# Side-chain swaps in a minibinder against a Sulfurimonas periplasmic protein

The target was a periplasmic protein from Sulfurimonas sp., possibly a single domain of it.

Target sequence: MKTLLLISLITLNILFAQNTAKTNPYLHGDHFPKGYFLIPHAMPHFMHIYMKEGGSLELEDLTEKQEAIIENSFDKTPPKVMKLAKEIQALESQVVFSVIEEGKSAEALDKILNNIASKRKEMTILKIGCLNIFKSTLTPKQFNTLKALAKAQAKH

Starting binder: SLRAFIERLRDALDDMDAAEESGDPEALSEASATVAQLVAFDAFFFGSDEFDEFMSLYASGRLTLELLREFAEEVIEDLEEEIEEDEQ

In silico complex, binder last:
Amino acid sequence: MKTLLLISLITLNILFAQNTAKTNPYLHGDHFPKGYFLIPHAMPHFMHIYMKEGGSLELEDLTEKQEAIIENSFDKTPPKVMKLAKEIQALESQVVFSVIEEGKSAEALDKILNNIASKRKEMTILKIGCLNIFKSTLTPKQFNTLKALAKAQAKH
Amino acid sequence: SLRAFIERLRDALDDMDAAEESGDPEALSEASATVAQLVAFDAFFFGSDEFDEFMSLYASGRLTLELLREFAEEVIEDLEEEIEEDEQ
């Protein structure tokens, strides 16, 4: 059994994740950073609706090719989201350190603040892209059905 | 489908358990990465309330294997409840 190696590997993975992201000592344990998106909860959850149902039964004439396009497009998204979240948190931690420990002005931080904004934009673009795939892949009738289902879910 | 998603997540958890038992660090790294990506998928696409918590723990390097398993099991339980309700 390689119990010591497993512990070291798990610890090493945690330490690698910490190399850029752990430097904000002012976070409370219960107060996780929020708002990785520029538009954090405004968009419908088309993927949830698509996968939940029976939505394929509501989307008349959904083909295997349409299904493959939708599902293949979304498998690549979580790693990109996770990478962006690490980059954003690392940059935000650098800002906090620069202000508190180094006394830097907002003007001195302009570049890093713009970088944070750009990465939050990238996160939002990923979400928009996921919604665009449904419109470009589904027929107008299928897409109208998806929109109606999303409206029904939002009222709940 | 949500059933297919749950099966993928269960399979990844089983791979994690097998990798822990066998002591294969590469297999453990691969299986744990797959579990984390599927939990992130749920949080990102399904609008989980735990998205900010999960991502903060992951991004800050505080996501332990035990915490990852707990998030994954909660995702499975929540999705199974949703499927059960829909079938009634």

All structures and effects described here were predicted by computation, and none was measured in an experiment.

## Step 1. L2T/F46I

With L2T/F46I, predicted affinity was much lower. Binder L2, in helix 1, had touched target M51 and K52, while F46, in helix 2, had rested against target M47, H48 and M51. The variant could not be placed reliably. Both swaps shrank side chains around M51 and may have loosened the fit, but neither was isolated.

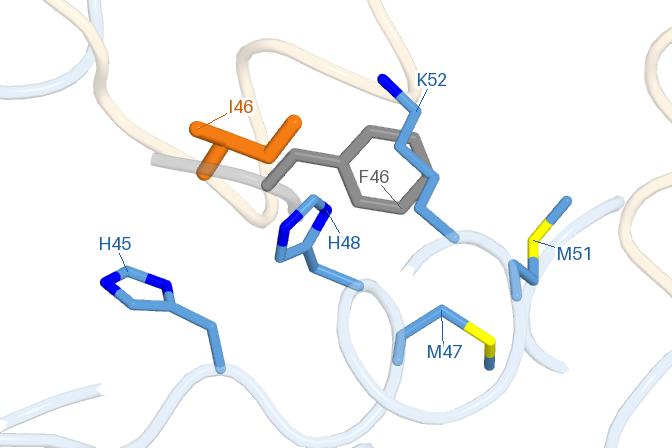
F46I near target M47, H48 and M51, with the old side chain gray, the new one orange and target residues blue. In every panel, a dashed line is a polar contact in that particular model; the text counts only contacts that most of the models share.

## Step 2. F45L/A59V

F45L/A59V was predicted to be very harmful. Binder F45 had nestled among target M47, F74, T77 and C130, and A59, in helix 3, had adjoined target K86 and Q89. No dependable complex emerged. Leucine may have underfilled the first site, or valine crowded the second.

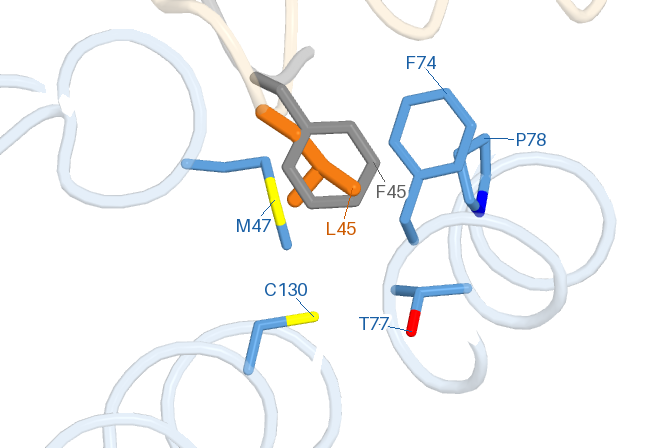
F45L with target M47, F74, T77 and C130.

## Step 3. G23Y/D86W

G23Y/D86W lowered predicted affinity. Binder G23, in a loop, had no stable target contact, whereas D86, in helix 4, had formed a salt bridge with target K52. Tryptophan could not supply that charge, and tyrosine may have strained the loop, but the uncertain pose left the cause open.

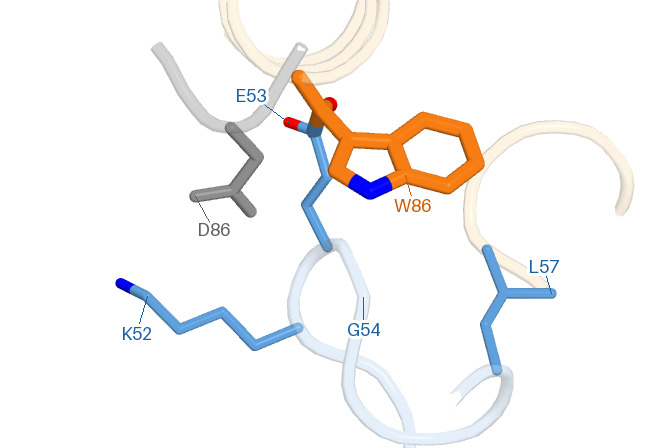
D86W beside target K52 and E53.

## Step 4. F5L/F45R

Predicted affinity fell steeply with F5L/F45R, and no trustworthy pose remained. Binder F5, in helix 1, had leaned on target M51. Arginine at 45 brought a charge to a largely nonpolar pocket, a plausible penalty, although the smaller leucine at 5 may have contributed.

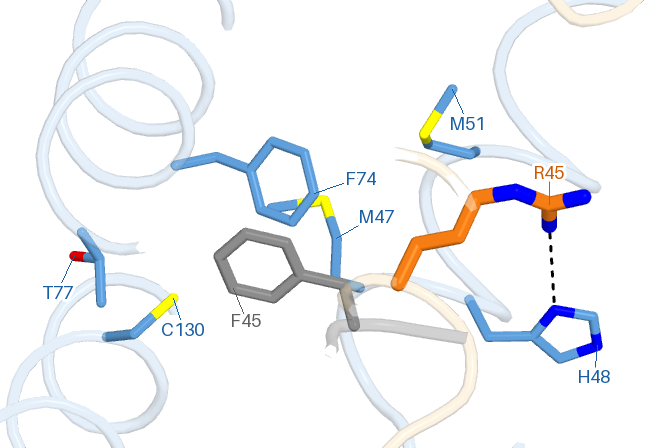
F45R with target M47, F74, T77 and C130.

## Step 5. S56N

S56N left predicted affinity about the same. In binder helix 3, serine had touched target F32; asparagine kept that contact and reached target Y36 with a hydrogen bond. The new bond may only have repaid the cost of displacing water. The starting design stayed the incumbent, the best so far.

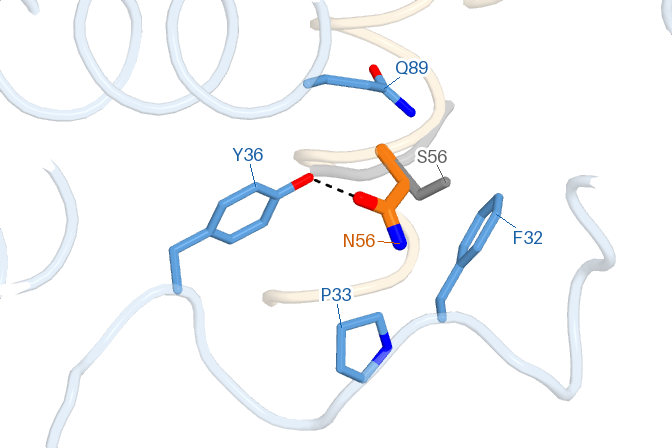
S56N near target F32 and Y36.

## Step 6. F51L

F51L was predicted to be harmful. Binder F51, in helix 3, had lain against target F37 and V81, and the leucine variant had no reliable placement. Since leucine is also hydrophobic, the ring's size or flat shape probably mattered.

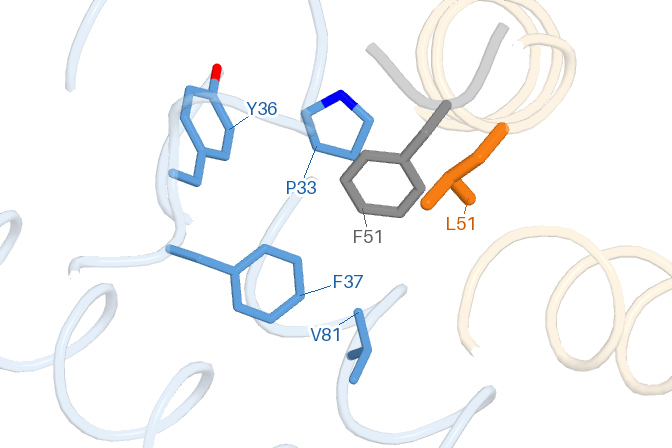
F51L with target Y36, F37 and V81.

## Step 7. L2I/F46Q

For L2I/F46Q, predicted affinity was far lower, and the binding geometry was unresolved. Glutamine put a polar amide where the binder's ring had covered target M47, H48 and M51. Isoleucine kept position 2 nonpolar but changed its branching, so either swap could have disturbed this patch.

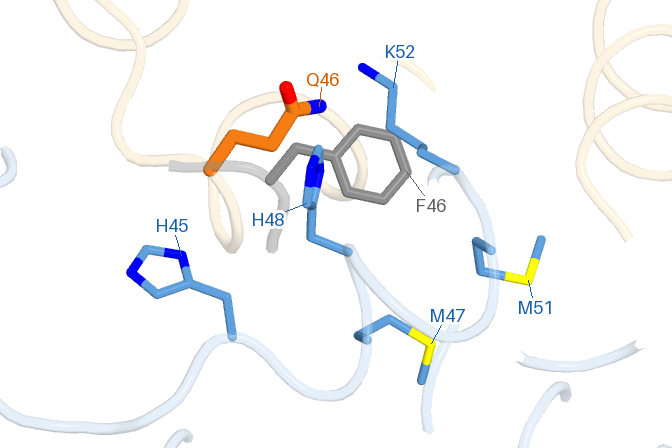
F46Q facing target M47, H48 and M51.

## Step 8. F46I/E82Y

F46I/E82Y sharply reduced predicted affinity and gave no credible pose. Binder E82, in helix 4, had hydrogen-bonded to target H48 and paired with target K52, and tyrosine removed its charge. This third loss involving binder F46 suggested that the ring mattered, though it was never swapped alone.

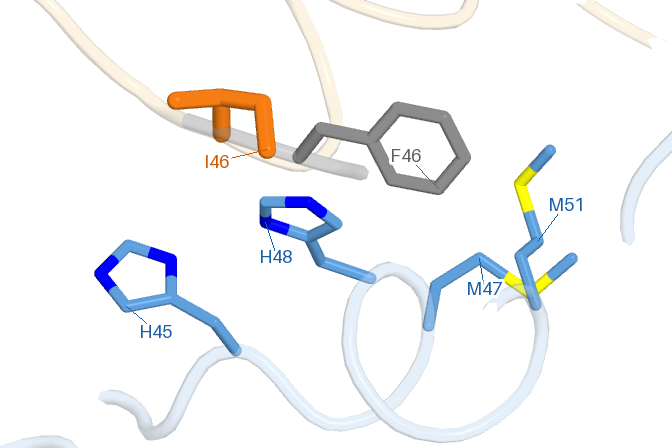
F46I among target H45, M47, H48 and M51.

## Step 9. A40V/S56N

With A40V/S56N, predicted affinity was much higher, and the variant became the incumbent. In binder helix 2, A40 had touched only target M82, while valine also reached P78 and V81. Binder N56 again bonded to target Y36. Because S56N alone had been neutral, valine filling spare nonpolar space was the likelier cause, although the swaps may have cooperated.

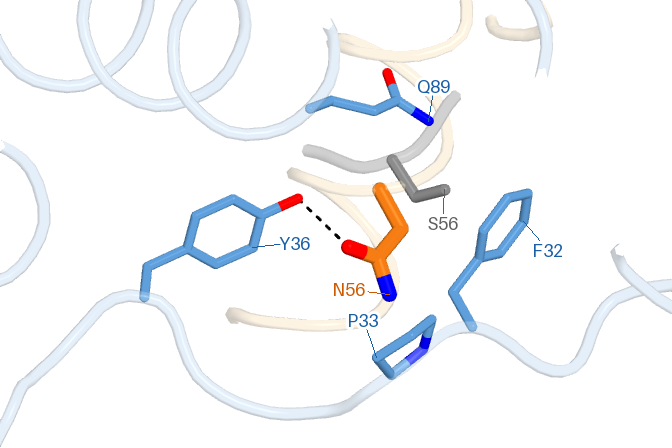
S56N with target F32, P33 and Y36.

## Step 10. S32F/D86Y

S32F/D86Y was predicted to be harmless but brought no gain, and was not kept. Binder S32, in helix 2, had grazed target L15, and phenylalanine found no steady partner. Binder Y86 traded the salt bridge for contact with target K52 and E53, suggesting that this bridge was dispensable here.

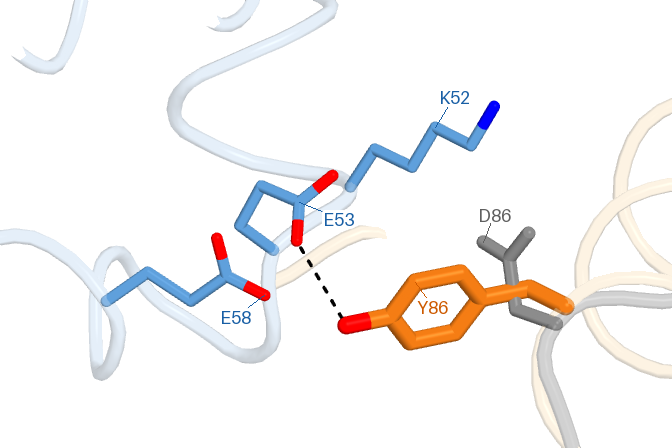
D86Y near target K52, E53 and E58.

## Step 11. E21N/L28Y

Predicted affinity barely moved with E21N/L28Y, so the incumbent stood. Binder position 21, in helix 1, had no lasting target contact before or after. In helix 2, tyrosine lost the contact L28 had made with target T11, which apparently contributed little.

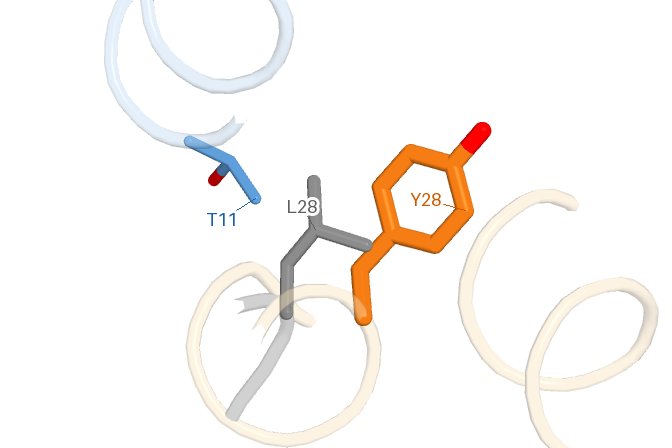
L28Y and target T11.

## Step 12. F41Q/M55L

F41Q/M55L raised predicted affinity and became the incumbent. Binder F41, in helix 2, had contacted target M47, F74 and P78. Glutamine gave up M47 but added hydrogen bonds to target D75 and the backbone of F74, suggesting that this spot suited a polar group. In helix 3, L55 kept methionine's contacts with target Y36, V81 and A85, but not M82. Binder F5 and F46 also gained contact with target F74. Neither swap could be credited separately.

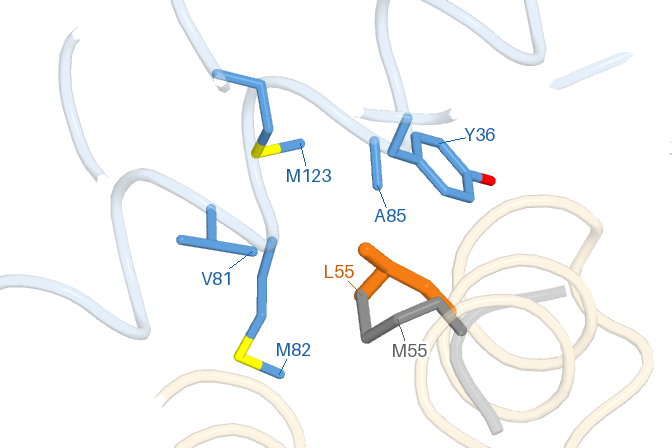
M55L among target Y36, V81, M82 and A85.

## Step 13. L67Q

L67Q was predicted to be helpful and was carried forward. Neither side chain at this position in binder helix 4 steadily touched the target, so direct contacts did not explain the gain. The effect may have been indirect: binder D52 gained contacts with target F32 and G35 and a hydrogen bond to the Y36 backbone, while binder F51 and L55 lost contact with Y36.

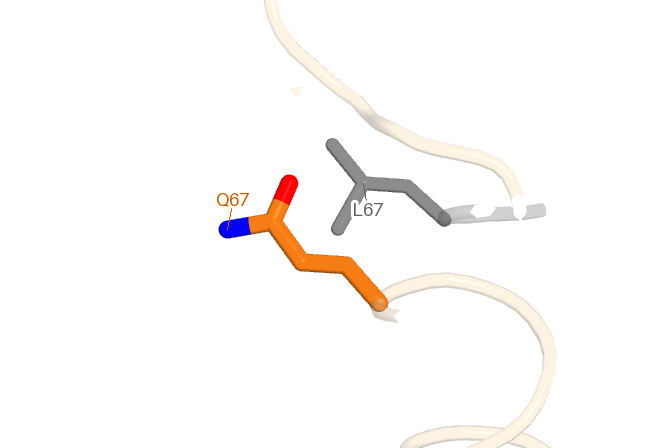
L67Q, with no target residue close enough to be drawn.

## Step 14. L2V/E82D

Predicted affinity was far lower for L2V/E82D. Binder V2 still touched target M51 and K52 but no longer H48. Binder D82 kept the hydrogen bond to target H48 but lost the K52 salt bridge, perhaps for lack of reach. The pose also shifted, and binder D52 lost its recently gained contacts, so no single cause could be assigned.

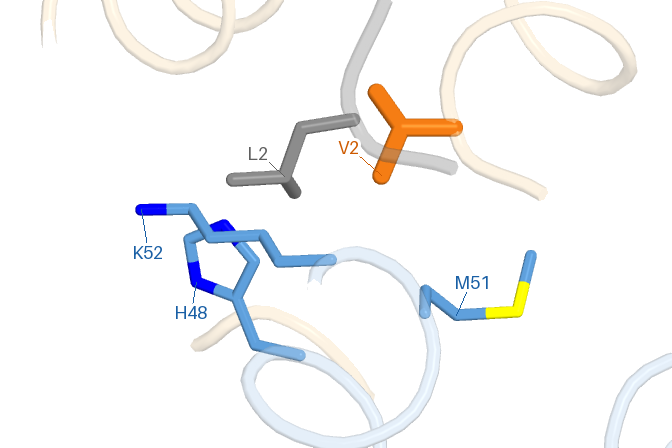
L2V with target H48, M51 and K52.

## Step 15. S60N

S60N made no appreciable difference to predicted affinity and was not retained. In binder helix 3, serine had touched target Q89; asparagine added a hydrogen bond to it and a contact with target L27. As in step 5, an extra polar bond gave no evident advantage.

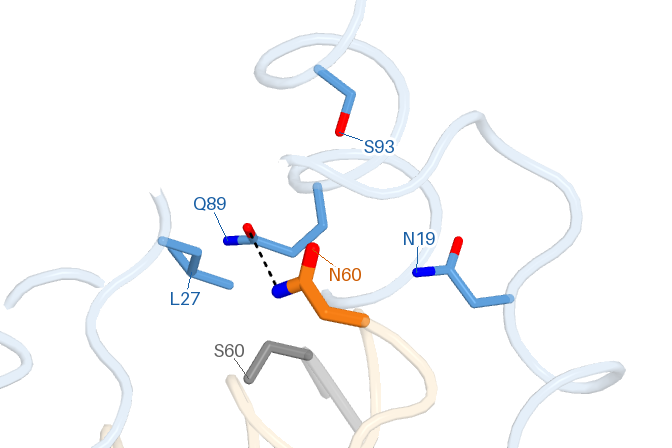
S60N near target L27 and Q89.

## Step 16. E82R

On its own, E82R was predicted to be strongly harmful. The binder's arginine still hydrogen-bonded to target H48, but the salt bridge and packing with target K52 disappeared. Together with the aspartate and tyrosine variants, this suggested that the site needed both glutamate's negative charge and its length.

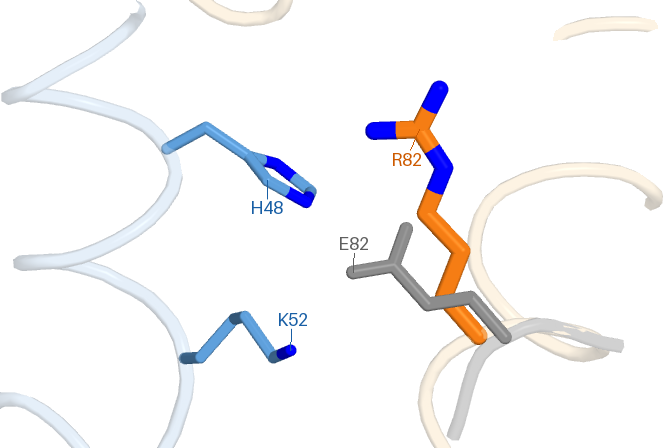
E82R facing target H48 and K52.

## Step 17. E53A/R62E

E53A/R62E gave much lower predicted affinity, leaving the incumbent in place. Binder E53, in helix 3, had only brushed target F32, and alanine made no stable contact. In the following loop, binder R62 had rested on target L27, whereas glutamate merely skimmed target F16 and N19. Binder D52 again lost contacts with the target loop. These rearrangements may explain the drop, but the swaps were not separated.

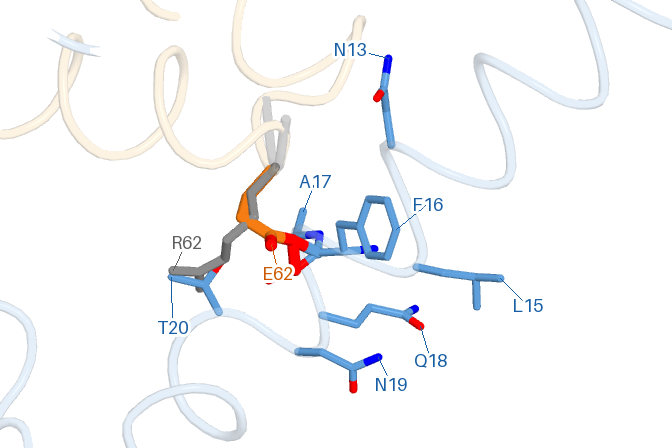
R62E near target F16 and N19, with the old binder laid onto the new pose.

## The best design and what the target favors

The best design came from step 13 and carried A40V/F41Q/M55L/S56N/L67Q. Its predicted affinity was much higher than that of the starting binder, and its interface was modelled with confidence.

Final binder: SLRAFIERLRDALDDMDAAEESGDPEALSEASATVAQLVVQDAFFFGSDEFDEFLNLYASGRLTLEQLREFAEEVIEDLEEEIEEDEQ

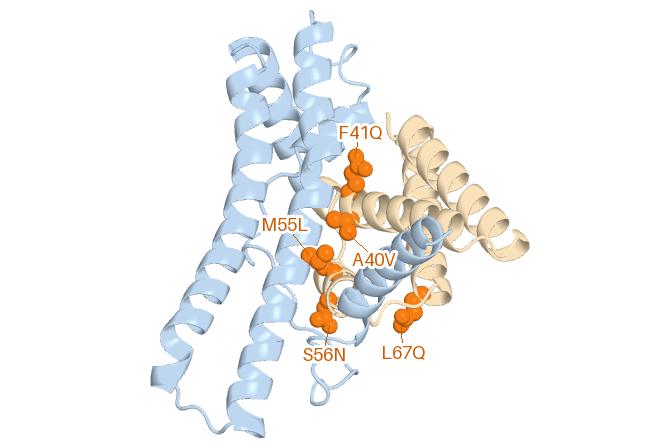
The final complex, with the target pale blue, the binder pale orange and the side chains that differ from the start shown as orange spheres.

The predictions favored an aromatic core, with binder F45 and F46 against the target surface around M47, M51 and F74, and binder F51 against target L38 and V81. Only F51 was tested alone. Binder F44, which contacted target V81, L126 and K127, was never varied. Beside this core, the favored design had compact nonpolar residues, V40 and L55, over target V81 and M82.

The favored polar groups were glutamate at binder 82, linking target H48 and K52, and glutamine at 41, bonding to target D75 and the F74 backbone. Glutamine was also preferred to leucine at binder 67, possibly because it indirectly helped D52 engage the target loop from F32 to F37.

The predictions argued against replacing binder F45, F46 or F51 with smaller or polar residues, and against shortening E82 or reversing its charge. Swaps at binder L2 and the E53A/R62E pair also warranted caution, though their individual effects were unresolved. Added bulk at binder 28 or 32, or a lone extra hydrogen bond from 56 or 60, brought no predicted benefit.